# Mutating a minibinder against a Streptomyces Fic family toxin

Target, the toxin component of a Streptomyces Fic family toxin-antitoxin system: MQLTIDRAWLLEIIEQRLQDRPDVVDWGATAAAVARHKDSVFDQVVYPEPHHRAAALLQSLLRIPALSHSNELFALSVAYGFLNMCGLTVSAKAEEVGDLVEATLAGTLDVRQIAEHFRNWTR

Starting binder, 67 residues: PSREEQRADNRFFRRAARRVLRGERISPEDQAELERLARAFARGEAEVDDDETPILAVVMYRAIRRR

In silico complex, binder last:
Amino acid sequence: MQLTIDRAWLLEIIEQRLQDRPDVVDWGATAAAVARHKDSVFDQVVYPEPHHRAAALLQSLLRIPALSHSNELFALSVAYGFLNMCGLTVSAKAEEVGDLVEATLAGTLDVRQIAEHFRNWTR
Amino acid sequence: PSREEQRADNRFFRRAARRVLRGERISPEDQAELERLARAFARGEAEVDDDETPILAVVMYRAIRRR
């Protein structure tokens, strides 16, 4: 079963999890994250595992900021929320997750590598 | 720490972190406690009581490290 999210779900995260209700300043960024995590090529899903889909969402929203502020909080809330929807709970030290965020922003991790971290941190 | 103290720490942390994220000034005493808790949560030294605190801890810990 392939669980995916859409624009409405992203807006729900903003409404429910982000206290300052940041403005969406780049709707293309939200659309890119939605399109990428559910992408397919020749009818083959690019990210068949939930950890890879969460990683694609995280990477997209970190590297292409959609909001006026709180983009790190947004990207993490989306990734964790997606994993929770798939029945997975992240259990990792915030220091380790922060290092993941830093490396993702620096361009030193790809989706596969981010997904491996999520796999190690979920159950 | 007792379960009551853990819950109070979590509530304080979430409230203080949200105020800082909104751009509000908080007292130096509250700032020091926020930073202490951010480090404790980041290092696994404090228990979390909800699903938002770990995410806020990541954001706050990163902010502290950049100072």

The site is mostly helical. Target L73, L76, Y80, A94 and V97 form a hydrophobic patch, met by I55, L56, V58 and V59 of binder helix 3. From that helix, R62 forms salt bridges with target E72 and E102, R65 with target D99, and D51 with target R17. Binder helix 1 lays R18 and R22 against a target loop at Q19 and D20, while A42 of binder helix 2 rests on target A94 and E95.

All structures here, and all gains, losses and neutral effects, are computed estimates rather than measurements. Each step mutates the parent sequence, the top-scoring binder at that point.

## Step 1: A42Y and V59F

A42Y with V59F scores below the starting sequence. Binder A42 sits against target A94 and E95, and binder V59 against target L73. Aromatic rings may be too bulky for one or both places, but the mutant cannot be placed reliably enough to tell.

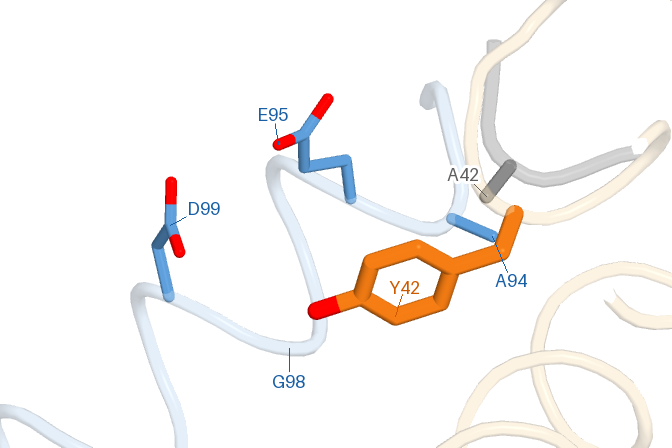
A42Y beside target A94, E95, G98 and D99, with the old side chain gray, the new one orange and target residues blue. The close-ups each come from a single predicted structure, whose polar contacts are dashed; some don't hold up in repeat predictions, and the text doesn't count them.

## Step 2: R18S and A42Q

With R18S and A42Q, predicted binding is reduced. Binder position 18 trades contact with target Q19 for a hydrogen bond to target D20, and binder Q42 hydrogen-bonds to target E95 in place of alanine's packing. The binder also sits differently, suggesting that the new bonds come at the expense of the original fit.

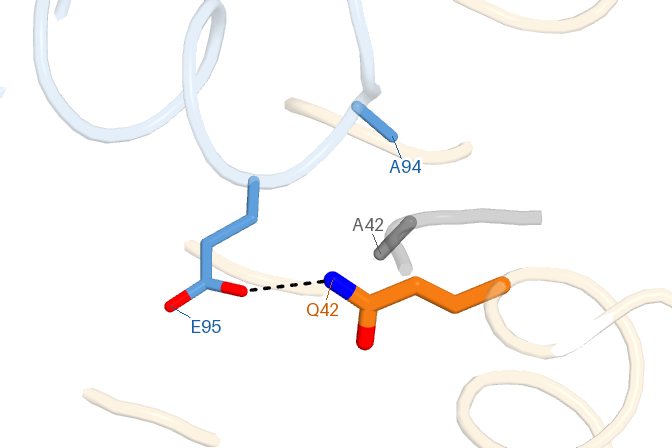
A42Q next to target A94 and E95.

## Step 3: I55A and R62Y

I55A and R62Y bring a large predicted loss. In the parent sequence, I55 nestles among target L73, L76, S77 and Y80, while R62 pairs with target E72 and E102. Alanine removes hydrophobic bulk and tyrosine removes the positive charge. Either could be costly, and no dependable complex emerges.

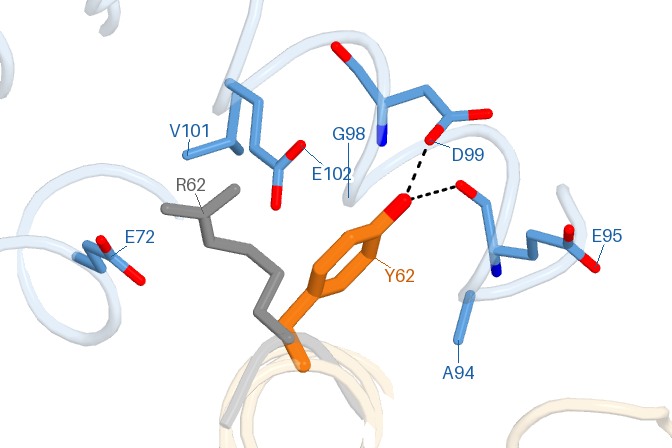
R62Y with target E72, G98, V101 and E102 among its surroundings.

## Step 4: V59Y and R62N

Combining V59Y with R62N is expected to hurt. Asparagine is neutral and probably too short to span target E72 and E102, while tyrosine puts a large ring where valine meets target L73. The mutant's placement is uncertain, so both explanations are tentative.

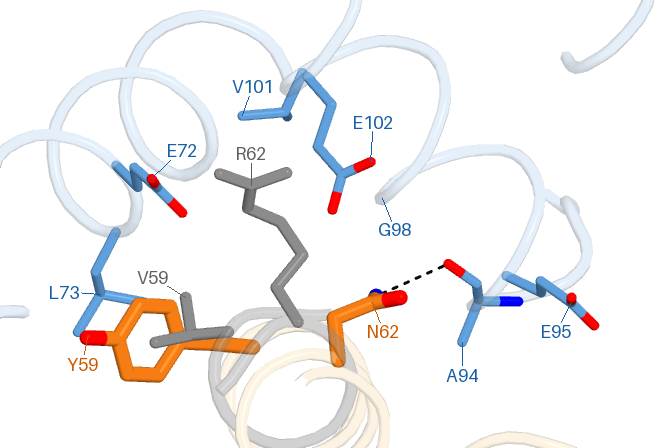
R62N and V59Y near target E72, L73, V101 and E102.

## Step 5: A42V

A42V alone makes the modelled interaction weaker. Valine has a backbone-to-backbone hydrogen bond with target E95 but lacks alanine's packing. On binder helix 3, L56, V58 and Y61 lose contact with target L73, L76 and E95, respectively. Even modest bulk on helix 2 seems to unseat helix 3, which would also fit the losses involving tyrosine and glutamine here.

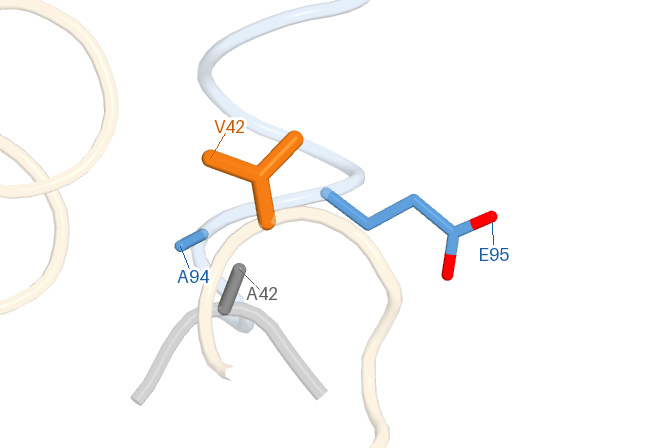
A42V alongside target A94 and E95.

## Step 6: R18Y

R18Y scores above the starting sequence and is carried forward. Where arginine contacts only target Q19, tyrosine lies against target Q19, D20 and L73 and hydrogen-bonds to the backbone of target R17. Binder L21, V59 and R62 add packing with target D20, E72 and E102, respectively. A ring with a polar tip plausibly suits this boundary between loop and hydrophobic patch.

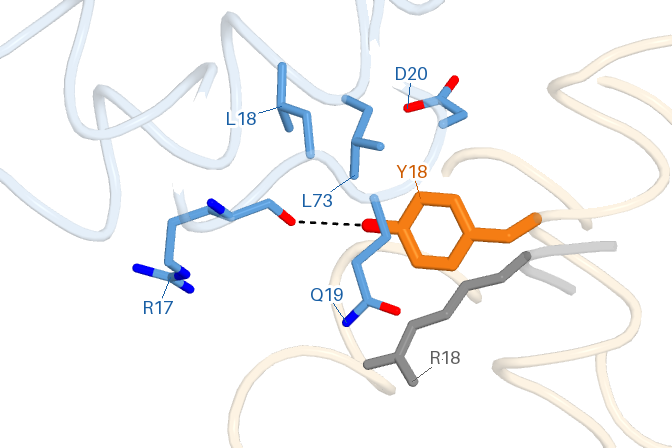
R18Y with target R17, L18, Q19, D20 and L73.

## Step 7: I55L

I55L leaves predicted binding essentially unchanged and is not retained. Leucine keeps contact with target L76 and Y80 and exchanges target L73 for S77. Binder D51 loses its salt bridge to target R17, and binder R62 a hydrogen bond to the target G98 backbone. The patch appears to accept either of these equally sized hydrophobic side chains.

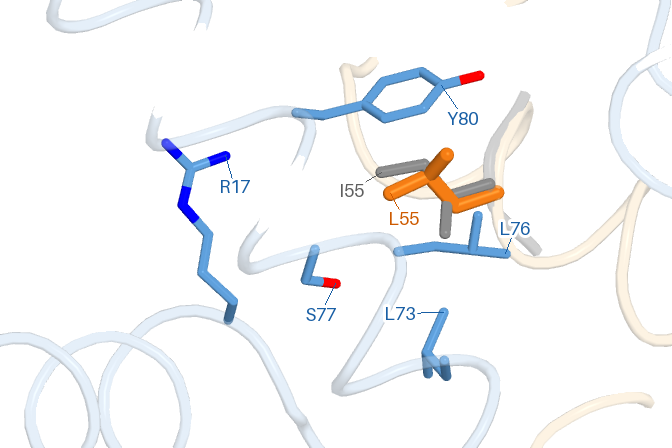
I55L among target L73, L76, S77 and Y80.

## Step 8: I55V and L56F

I55V plus L56F scores far below the parent sequence. The shorter valine reaches target L73 but no longer L76 or Y80. Phenylalanine gives up leucine's contact with target L73 and only grazes target A94. Binder helices 1 and 2 lose contacts too, so a poor fit at the central patch may spread across the interface.

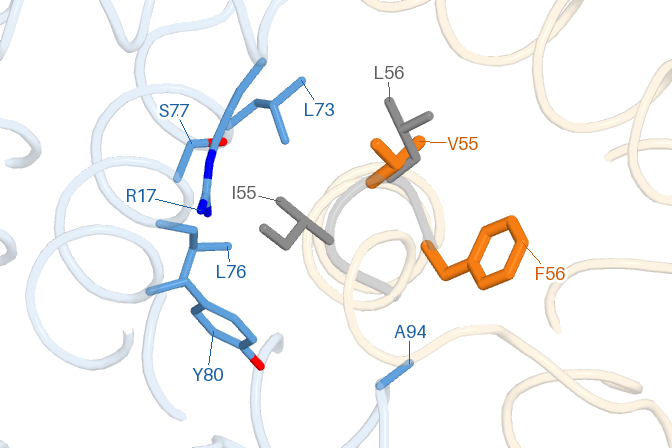
I55V and L56F with target L73, L76, Y80 and A94.

## Step 9: P54W and I55L

P54W and I55L yield a predicted gain, and both enter the parent sequence. On binder helix 3, proline hardly reaches target A94, whereas tryptophan lies against target Y80 and V97. Binder L55 repeats its contacts from step 7. Since I55L alone is neutral, the gain probably comes from tryptophan covering more hydrophobic surface, even as some contacts elsewhere disappear.

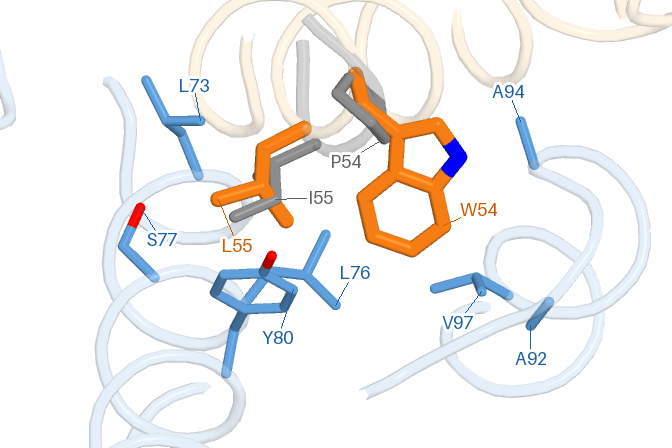
P54W and I55L near target L76, S77, Y80, A94 and V97.

## Step 10: R22N

R22N reduces predicted binding. On binder helix 1, arginine's contact with target D20 gives way to a hydrogen bond from asparagine to target H69. A long, positive side chain is likely a better partner for the acidic loop residue than a short, neutral one.

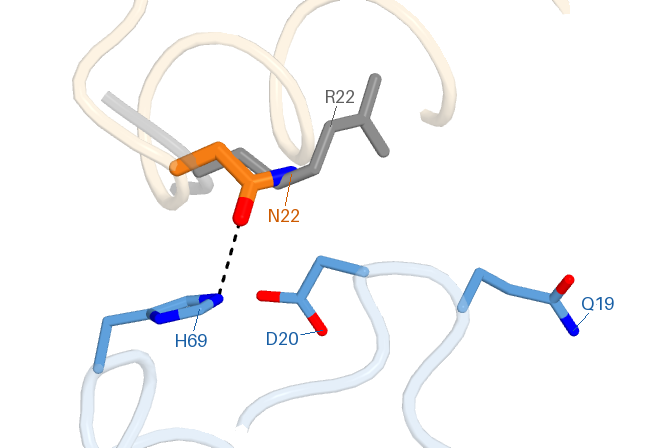
R22N beside target Q19, D20 and H69.

## Step 11: Y18S and R65I

Y18S with R65I scores about level with the parent sequence, which stays in place. Serine keeps only the contact with target D20, and isoleucine loses the salt bridge to target D99. New contacts from binder L21 to target D20 and binder E52 to target R17 may compensate. Still, the contacts do not fully explain why removing the tyrosine costs so little here.

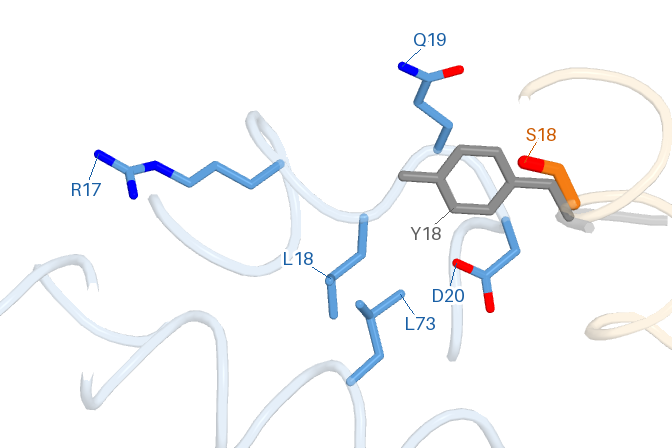
Y18S with target R17, Q19, D20 and L73.

## Step 12: L21E and I64R

With L21E and I64R, predicted binding is improved, and both mutations are kept. Binder L21 only skims the target, whereas glutamate accepts a hydrogen bond from the target S70 backbone. Nearby, binder R14 gains a hydrogen bond to target Q19, and binder R22 a salt bridge to target D20 and contact with target H69, although some packing is lost elsewhere.

Binder position 64 makes no consistent contact before or after. A better polar match between helix 1 and the target loops is thus a plausible cause, but neither mutation is tested alone.

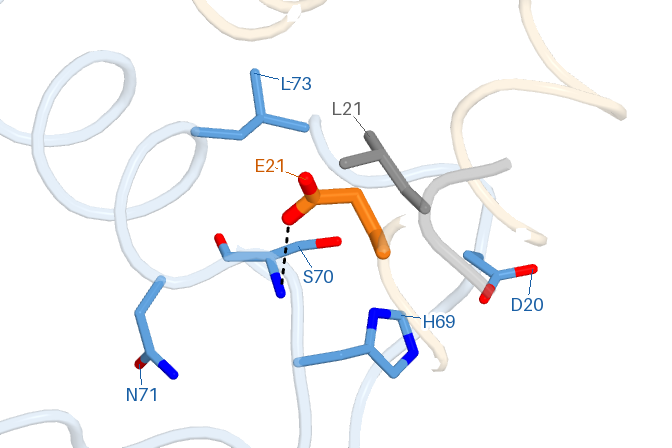
L21E near target D20, H69, S70 and L73.

## Step 13: Y18R and W54N

Y18R and W54N make the modelled interaction much weaker. Arginine contacts target Q19 instead of D20 and L73. Binder W54, which in the current parent sequence rests on target K93 and A94, becomes an asparagine that keeps target A94 and hydrogen-bonds to the target A92 backbone. That bond seems a poor substitute for the lost aromatic surface, though the mutations cannot be separated.

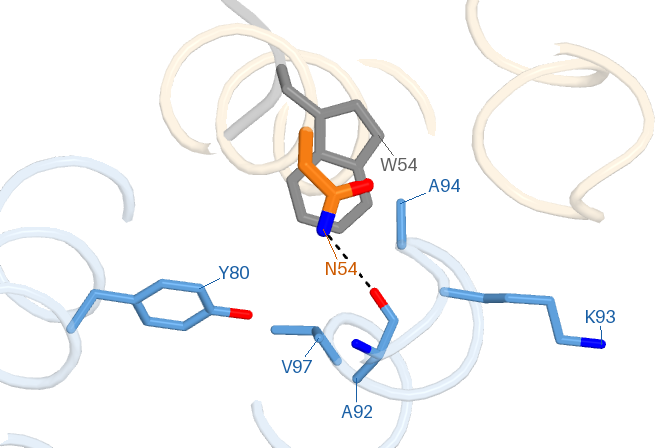
W54N with target Y80, A92, K93, A94 and V97.

## Step 14: R14P and R62G

R14P with R62G is expected to hurt severely. The pair removes the side chains that hydrogen-bond to target Q19 and bridge target E72 and E102. Proline and glycine also tend to destabilize helices, so the binder's fold may suffer. The mutant has no trustworthy bound structure to check this against.

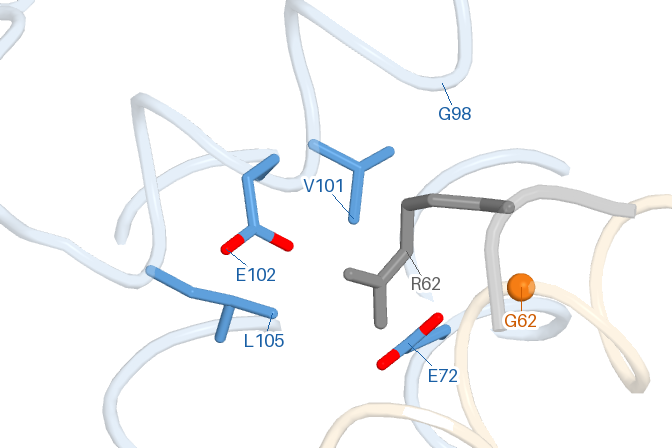
R62G, overlaid on the parent sequence's pose, near target E72, G98, V101 and E102.

## Step 15: D50I

The single mutation D50I causes a large predicted loss. Binder D50 lies in the loop before helix 3 and only brushes target Q19, so its contacts do not explain the result, and the mutant's binding position is unresolved. Aspartate often stabilizes turns and helix starts, a role isoleucine might fail to fill.

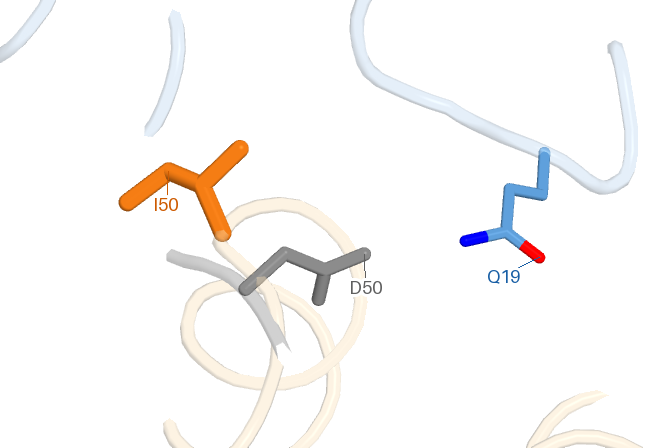
D50I, superimposed on the parent sequence's pose, beside target Q19.

## Step 16: R22M and A42L

R22M and A42L sharply reduce predicted binding. Methionine still touches target D20 and H69 but cannot form the salt bridge. Leucine contacts target A94, while binder R14 and E52 lose hydrogen bonds to target Q19. Both lost charge at binder position 22 and added bulk at 42 may contribute, in line with steps 10 and 5.

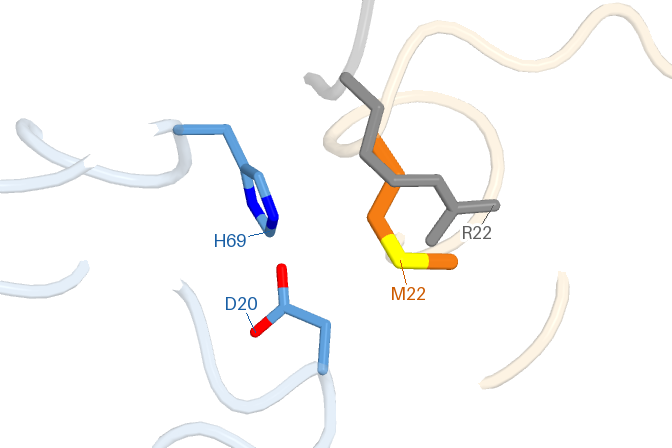
R22M next to target D20 and H69.

## Step 17: Y18E and L55A

Y18E with L55A falls far below the parent sequence. Glutamate would put a negative charge near target D20, and alanine is probably too small to reach target L76 and Y80. No reliable complex is obtained, but since serine is tolerated at binder position 18 in step 11, repulsion or lost bulk at 55 is a likelier cause than the missing ring.

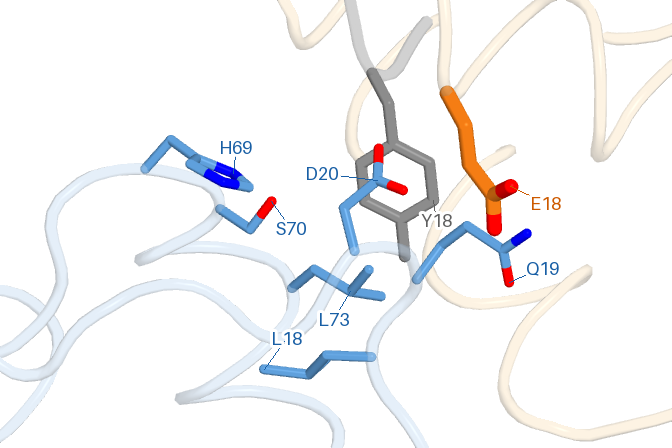
Y18E with target Q19, D20, H69 and L73.

## Step 18: E52L and L55I

E52L and L55I produce a steep predicted loss. Binder E52, early in helix 3, lies along target R17, L18 and Q19 and hydrogen-bonds to both backbone and side chain of that glutamine. Leucine's side chain cannot make these bonds. Isoleucine and leucine score alike at binder position 55 in step 7, which points toward E52L, although the background differs and the mutant's placement is doubtful.

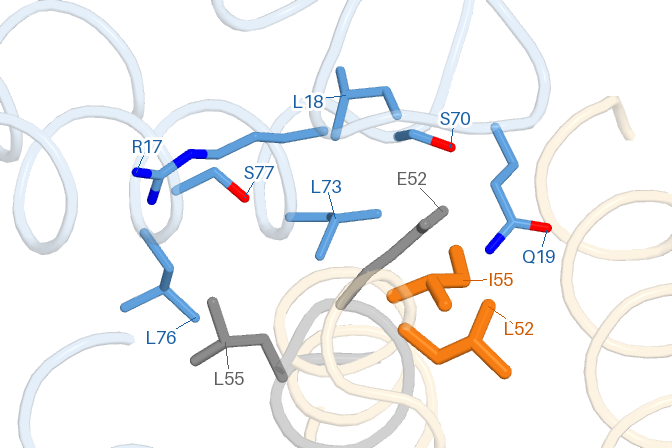
E52L and L55I, overlaid on the parent sequence's pose, with target R17, L18, Q19, L73 and L76.

## Step 19: W54L

With W54L alone, the modelled interaction gets much weaker. Leucine keeps contact with target A94 but not K93. Binder R14, E21 and R22 lose their polar links to target Q19, S70 and D20, respectively, and binder E21 comes close to the like-charged target D20. Hydrophobicity alone appears insufficient: tryptophan's broad ring may help orient the whole binder.

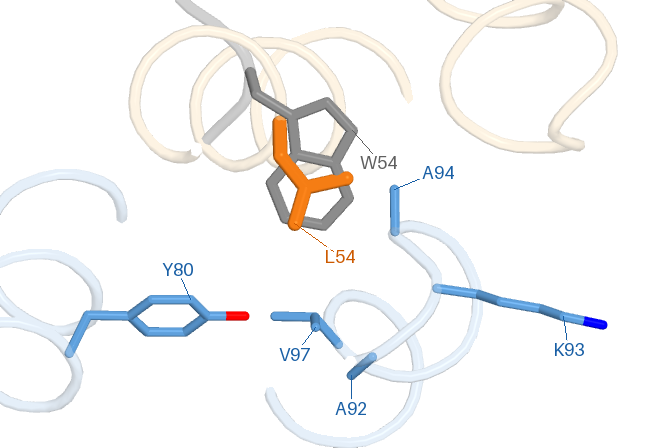
W54L among target Y80, K93, A94 and V97.

## The resulting design

The best design carries R18Y, L21E, P54W, L55 from the mutation I55L, and I64R. It scores far above the starting sequence, and its interface is predicted with confidence.

Final sequence: PSREEQRADNRFFRRAAYRVERGERISPEDQAELERLARAFARGEAEVDDDETWLLAVVMYRARRRR

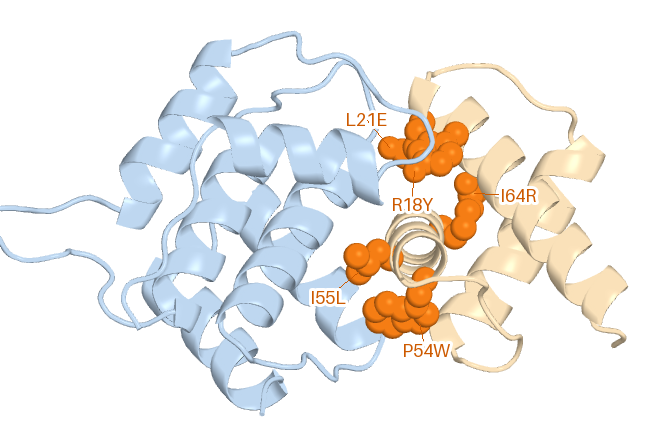
The whole final complex, with the target pale blue, the binder pale orange and side chains that differ from the start as orange spheres.

## What the predictions favor

At the center, the predictions favor a hydrophobic face on binder helix 3. Leucine or isoleucine at 55 covers target L76 and Y80, flanked by binder L56 on target L73 and binder V58 on target A94 and V97. Tryptophan at binder position 54, against target K93 and A94, is strongly preferred to leucine.

Around this patch, they favor complementary charges and hydrogen bonds. Binder R62, R65 and R66 face the acidic rim of target E72, D99 and E102, although R65 appears replaceable and R62 is never mutated alone. At the target loops, binder R22 pairs with target D20, binder E21 bonds to the target S70 backbone, and binder R14 and E52 bond to target Q19. Tyrosine scores above arginine at binder position 18, though serine is tolerated alongside R65I.

The predictions argue against enlarging binder A42, removing the charge of binder R22, or replacing binder D50 with isoleucine, however little it touches the target. On the less direct evidence of paired mutations, they also disfavor shrinking binder residue 55, placing aromatic rings at 56 or 59, making 52 hydrophobic, and giving up the arginine at 62.